User: The target is a nuclear transport factor 2 family protein from Daejeonella sp.

Target sequence: MKKQYLLVLGLLLSTWASAQTLNLEKEAIKKAVNTVFEGMRTSDSAMVKGVFAPNAVLQTIRPAKDGLSAMLSGDRMEPWLKAIAQPKTADQIWNEVMEFDQILIDGNLAQVWGKYIFNIGSKFSHCGTDNITLVKYVDGWKIVYLIDTSKKEGCQ

Starting nanobody, numbered sequentially: QVQLVESGGGLVQAGGSLRLSCAASGYIAGIFSIGWYRQAPGKERELVAGIFVATDVTYYADSVKGRFTISRDNAKNTVYLQMNSLKPEDTAVYYCAALETKWAPSDYWGQGTQVTVSS

This is the structural model for those sequences.
């Protein structure tokens, strides 16, 4: 009789500890992604580069000329890092803010999906969805793949 | 899928002015920014000035701030570079370029226009 309560308590404590570990990993992943946005906001290209794994891929989905299908713009990080590093006045600052709508984790793999809004200074530029794949290395979570959409309307 | 055509280059004395034009055509709605770059003989291509298409916010290299002004005429899909107080070190081929997204390199370049500033 008392052993049944101890076994149930042990299962509840085990599930609580697993939930706390998952929550800590989700917060670490959010911090990694938000470090990219902070680096963009502060023109710190080294901060941005530090969140990405070597040979990470960045892409944007664009409408094709027919308006029905998609084109994929592939990119290299170096031109983006150079653009980030340019000194900016307050009205030129790159501001990206993301809602973390989904964070999926399997061990050292994570997938992040969320809506973003991009402003230049206080002026709206565009919005879309960030789809980000991360891998946990010895020095933390790193982005290995980022693909987004970009639109000027339908932002929430 | 953007075409860019520069014009307005030429020879000018130091202290003079020139106005460069970049006529853009094709799919402009997806362009993040349009900018001017320059390349002097034996030097790497460098940013001069640019404009973010959605916001009309401008940006400048330190070497041209206060002397050059970038602007855009949306009705004509044309970007202008007004170059005042020109110096011999401004001598270069000037290129118009378009950034497709914030991640993309500039894959859309004009053919360039020569600017020569004599002393």
């Amino acid at each position: 009789m008392k052993k049944q309560y101890l076994l149930v308590l042990g299962l509840l404590l085990s599930t609580w500890a697993s939930a706390q570990t998952l929550n800590l990993e989700k917060e670490a992943i959010k911090k990694a992604v938000n470090t990219v946005f902070e680096g963009m906001r502060t023109s710190d290209s080294a901060m941005v580069k530090g969140v990405f794994a070597p040979n990470a891929v960045l892409q944007t989905i664009r409408p094709a000329k027919d308006g029905l299908s998609a084109m994929l713009s592939g990119d290299r990080m170096e031109p983006w890092l150079k653009a980030i590093a340019q000194p900016k006045t307050a009205d030129q600052i790159w501001n990206e803010v993301m809602e973390f709508d989904q964070i999926l984790i399997d061990g050292n793999l994570a997938q992040v999906w969320g809506k973003y809004i991009f402003n230049i200074g206080s002026k709206f530029s565009h919005c879309g969805t960030d789809n980000i794949t991360l891998v946990k290395y010895v020095d933390g979570w790193k982005i290995v793949y980022l693909i987004d959409t970009s639109k000027k309307e339908g932002c929430q | 899928q953007v075409q860019l055509v520069e014009s307005g280059g030429g020879l000018v004395q130091a202290g003079g002015s020139l106005r460069l034009s970049c006529a853009a055509s094709g799919y402009i709605a997806g362009i993040f920014s349009i900018g001017w770059y320059r390349q002097a003989p034996g030097k790497e291509r460098e940013l001069v000035a640019g404009i973010f298409v959605a916001t009309d916010v401008t940006y400048y290299a330190d070497s041209v701030k206060g002397r050059f002004t970038i602007s855009r005429d949306n009705a004509k899909n044309t970007v202008y570079l007004q170059m005042n107080s020109l110096k011999p070190e401004d001598t270069a081929v000037y290129y118009c370029a378009a950034l497709e997204t914030k991640w993309a390199p500039s894959d859309y370049w004009g053919q360039g226009t020569q600017v020569t500033v004599s002393s």

All structures and binding effects here are computed, and would need experiments to confirm them.

What do T101G and K102H in the binder's CDR3 do?

Reply: They are predicted to impair binding. Binder T101 rests against target T60, while binder K102 forms salt bridges with target E96 and D148. The variant has no reliable pose, and the two effects cannot be separated here.

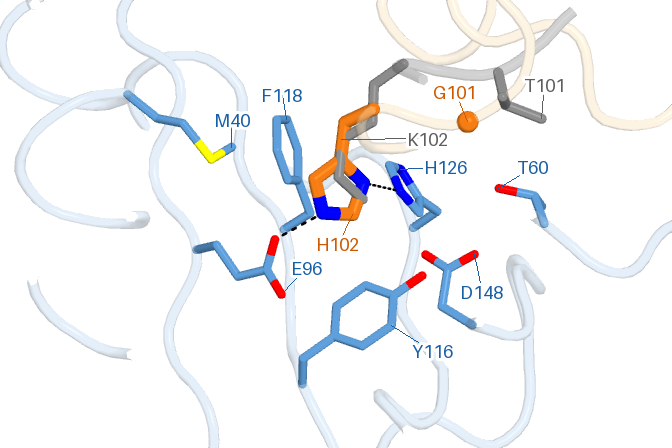
T101G and K102H, with old side chains gray, new ones orange, and target residues including T60, E96 and D148 blue. Throughout, dashed lines are the polar contacts of just the one model drawn; the discussion ignores those that don't recur across predictions.

User: And K102H alone?

Reply: It too is predicted to bind worse. Besides its salt bridges, the lysine lies against target M40, W94 and F118 and hydrogen-bonds to H126. Histidine's placement is uncertain, but being shorter and mostly neutral, it probably lacks the necessary reach and charge.

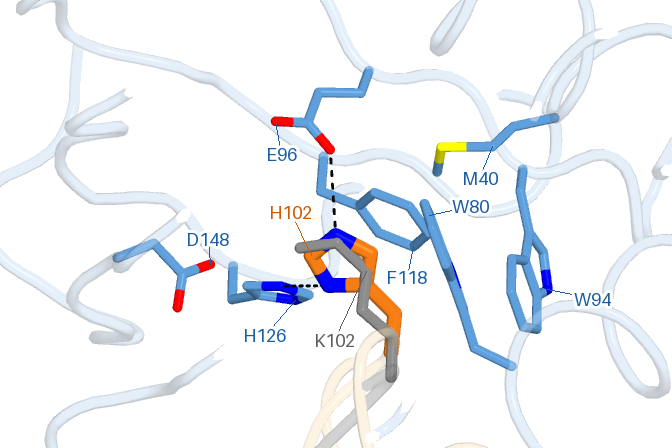
K102H among target W94, E96, H126 and D148.

User: What about W103H?

Reply: The predicted effect is negative. Binder W103 contacts target L58, W80 and L146 and hydrogen-bonds to T60 and D148. No dependable pose emerges for histidine, whose smaller ring may cover this largely hydrophobic patch less well in the starting loop.

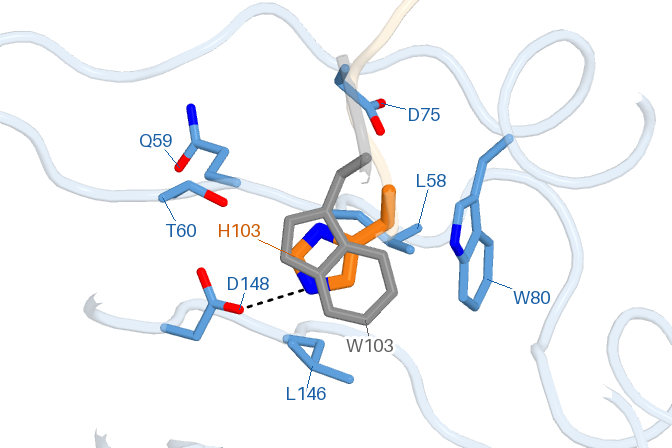
W103H near target L58, T60, W80 and L146.

User: How does A29F with W103Y fare?

Reply: The pair is expected to hurt. Binder A29, in CDR1, makes a backbone hydrogen bond to target K152. Tyrosine keeps binder position 103 aromatic, but the new contacts are unresolved, and either mutation could be responsible.

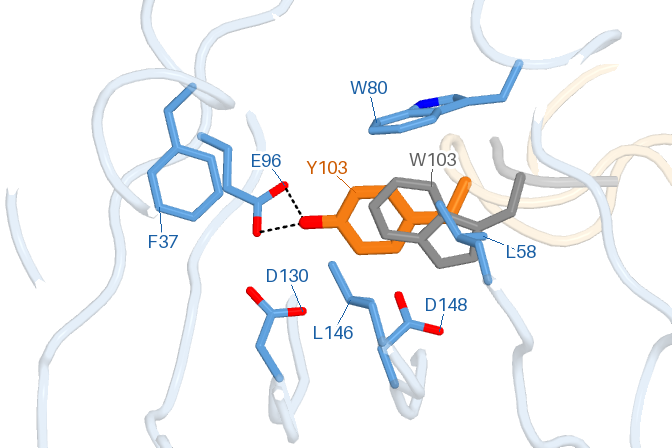
W103Y near target L58, W80, L146 and D148.

User: What does V57E do in CDR2?

Reply: It is predicted to impair binding. The valine sits against target Q92 and I120. Glutamate cannot be placed with confidence, but a charge beside the nonpolar I120 is plausibly costly.

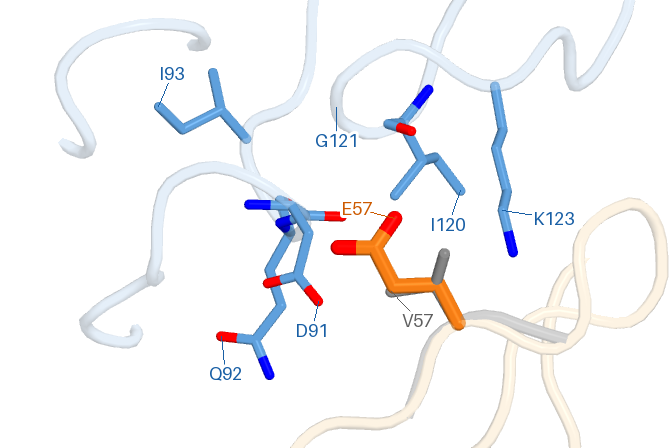
V57E overlaid on the incumbent's pose, by target Q92 and I120.

User: And G30Q, V57L and W103D together?

Reply: This variant is predicted to bind worse. The backbone of binder G30 hydrogen-bonds to target R62, which glutamine might disturb, and leucine adds bulk at binder 57. Aspartate at binder 103 would replace a large ring with a negative charge near target D148. Without a clear pose, these remain guesses.

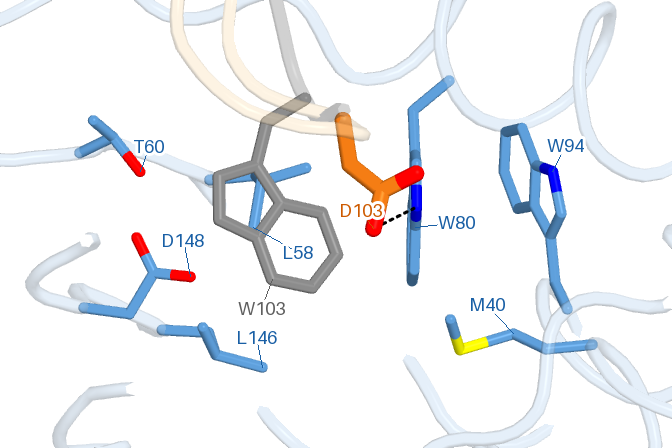
W103D among target L58, W80, L146 and D148.

User: What about F32L with E100Y?

Reply: The predicted effect is negative. Binder F32 nestles against target W94, F118, I120 and H126, while binder E100 forms a salt bridge with target R62 and a hydrogen bond with S73. The new arrangement is uncertain, but losing either the ring or the charge could matter.

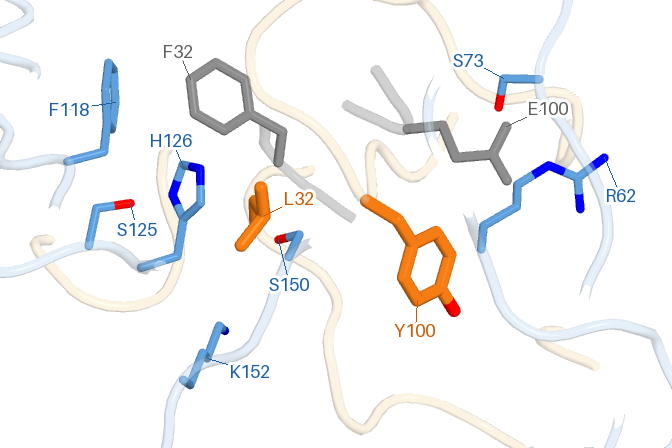
F32L and E100Y with target R62, S73, F118 and H126.

User: How about F52L, T101D and K102H?

Reply: They are expected to hurt, leaving the starting design as the incumbent. Binder F52 touches target W94 and I120, and the variant gives no trustworthy contacts to compare. Because K102H is unfavorable alone, this says little about the other two mutations.

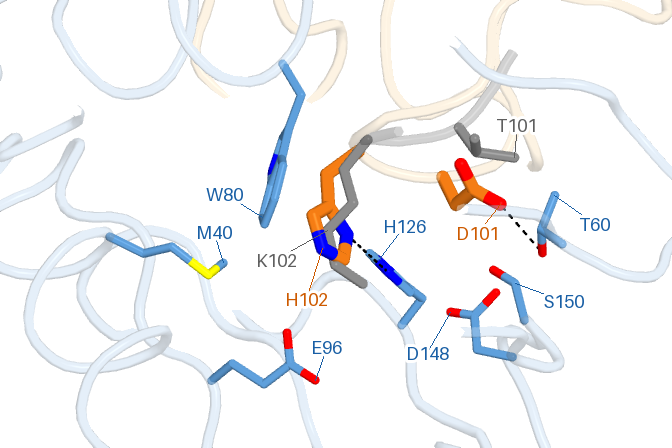
T101D and K102H near target T60, E96 and D148.

User: What does F52Y do?

Reply: It is predicted to improve binding greatly, and the variant becomes the incumbent. Tyrosine keeps this CDR2 ring against target W94 and I120 and adds a hydrogen bond to W94. The added hydroxyl probably explains the gain, which comes despite binder A29 losing its backbone bond to target K152.

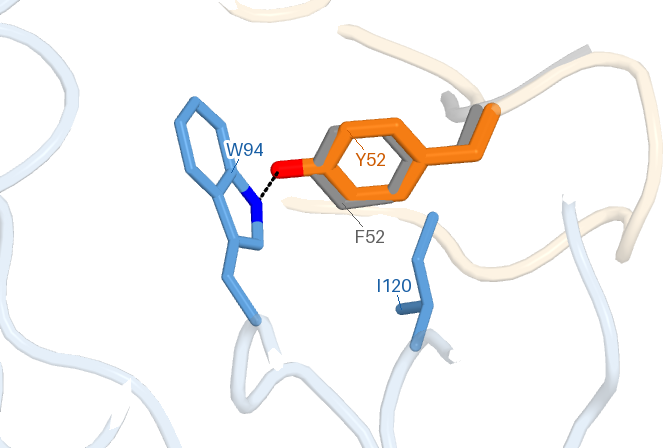
F52Y beside target W94 and I120.

User: On that background, what about W103H, P105M and S106N?

Reply: This variant is predicted to bind better, so all three carry forward. Binder H103 keeps contact with target W80, gives up tryptophan's other partners and hydrogen-bonds to target D75. Binder M105 lies against target R76 and P79, where proline only grazed R76. Binder N106 brushes target S73, whereas serine had no steady partner. The backbones of binder A29 and I31 also gain hydrogen bonds to target K152.

W103H alone is unfavorable in the starting design, so its effect may depend on its surroundings, or the other mutations may outweigh its cost.

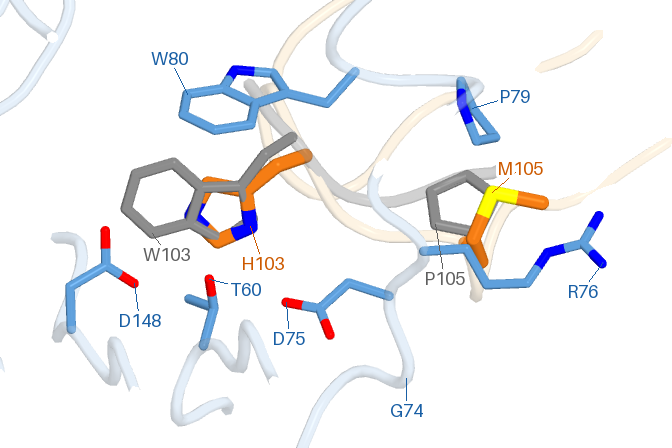
W103H and P105M with target D75, R76, P79 and W80.

User: What happens with T55W, V57Y and M105K?

Reply: They are predicted to impair binding severely. Binder T55 fits against target I120, K123 and S125, and binder V57 also meets I120, so two large rings may crowd that surface. Lysine at binder 105 could repel target R76. No reliable pose distinguishes these possibilities.

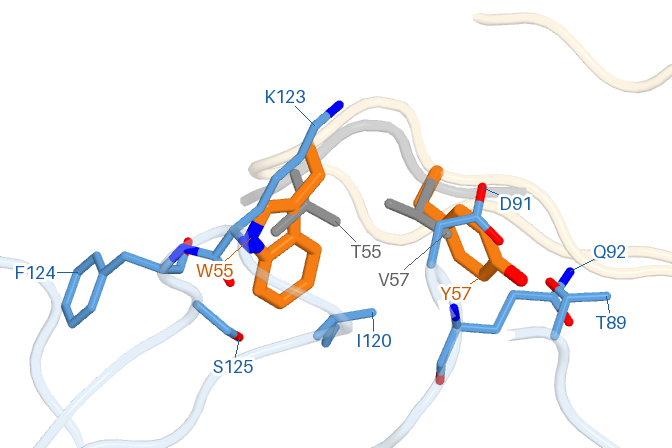
T55W and V57Y overlaid on the incumbent's pose, near target Q92, I120 and K123.

User: And F32P, A54L and T55S?

Reply: The predicted effect is strongly negative. Proline removes the binder ring that meets target W94 and F118, and may distort CDR1. Leucine adds bulk where binder A54 meets target S125, and serine drops a methyl group at binder 55. The new contacts are unknown, and no single cause is isolated.

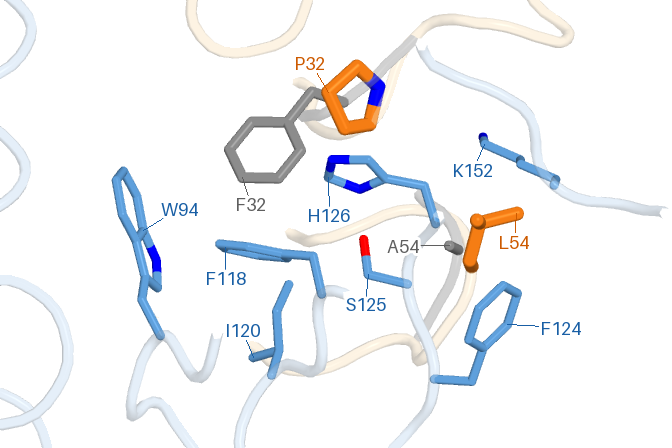
F32P and A54L overlaid on the incumbent's pose, by target W94, F118 and S125.

User: What about N106D?

Reply: Predicted binding is essentially unchanged, so the incumbent keeps N106. Aspartate trades a glancing contact with target S73 for a salt bridge with R76, and binder Q1 gains contact with target M71. These contacts do not explain the lack of benefit.

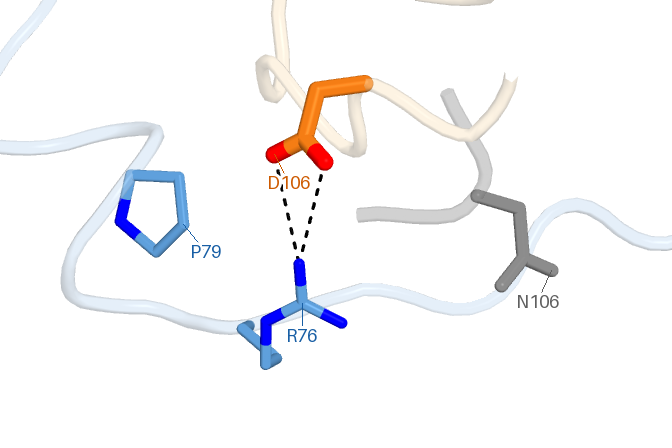
N106D near target R76 and P79, with the incumbent overlaid on the variant's pose.

User: How do Y27L and T101G fare?

Reply: They are expected to help, and both join the incumbent. Binder L27 reaches target K65, where tyrosine had no stable contact, while binder G101 gives up threonine's contact with target T60. Binder L47, V57 and Y59 gain contacts with target Q86, K123 and Q92, respectively. Binder Q1 leaves target K65, and both backbone bonds to target K152 disappear. Glycine's flexibility may let the interface resettle, but neither mutation can take sole credit.

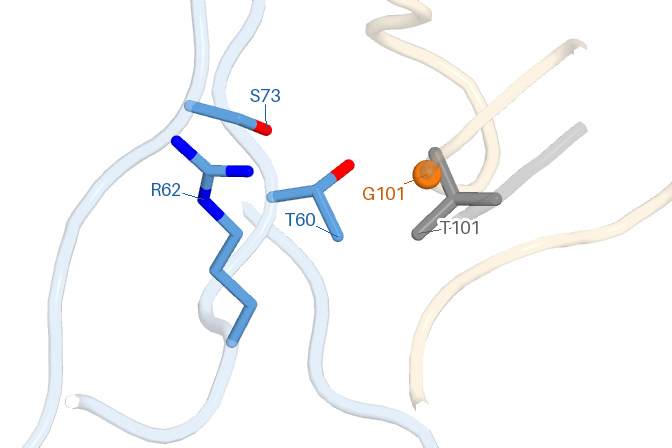
T101G near target T60, R62 and S73.

User: What do L27G and Y52R do?

Reply: The variant is predicted to bind far worse. Glycine removes the side chain touching target K65, and arginine puts a flexible, charged group where a ring meets target W94 and I120. Either could be costly, though the resulting pose is uncertain.

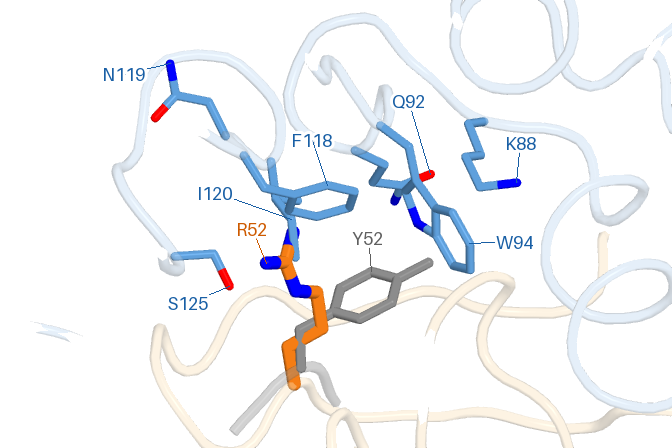
Y52R overlaid on the incumbent's pose, beside target W94 and I120.

User: And Y52V, A54P and D107Y?

Reply: They are expected to hurt considerably. Valine lacks the ring and hydroxyl of binder Y52, and proline may strain CDR2. Binder D107 touches target P79 and forms a salt bridge with R76, which tyrosine cannot reproduce. The variant has no settled pose, and the blame cannot be divided.

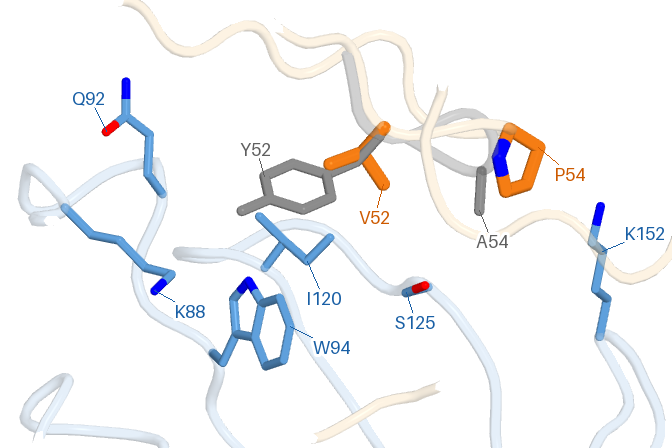
Y52V and A54P overlaid on the incumbent's pose, with target W94, I120 and S125.

User: Which design is best overall, and what does this target want?

Reply: The best carries Y27L, F52Y, T101G, W103H, P105M and S106N. It has a confidently modelled interface and is predicted to bind far better than the start.

Its sequence is: QVQLVESGGGLVQAGGSLRLSCAASGLIAGIFSIGWYRQAPGKERELVAGIYVATDVTYYADSVKGRFTISRDNAKNTVYLQMNSLKPEDTAVYYCAALEGKHAMNDYWGQGTQVTVSS

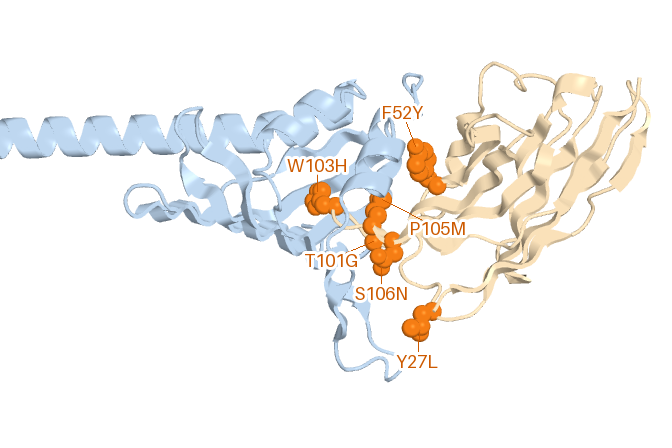
The final complex, with the target pale blue, the binder pale orange and the mutated side chains as orange spheres.

The predictions favor aromatic rings at binder 32 and 52 against target W94 and I120. The clearest evidence is for tyrosine at 52, which adds a hydrogen bond. Nearby, they favor compact, uncharged residues at binder 54, 55 and 57.

In CDR3, they favor lysine over histidine at binder 102, although in the final model it hydrogen-bonds to target S150 and binder H103 takes over target E96 and D148. Binder E100 and D107 supply acids for target R62 and R76. Binder H103 and M105, both finally against target W80, are favored as a set with N106, as is L27 paired with G101.

The predictions argue against glutamate at binder 57 and against W103H alone in the starting design. More tentatively, since these mutations come in combinations, they disfavor removing the rings at binder 32 and 52, adding bulk at 54, 55 or 57, and losing the acids at 100 and 107.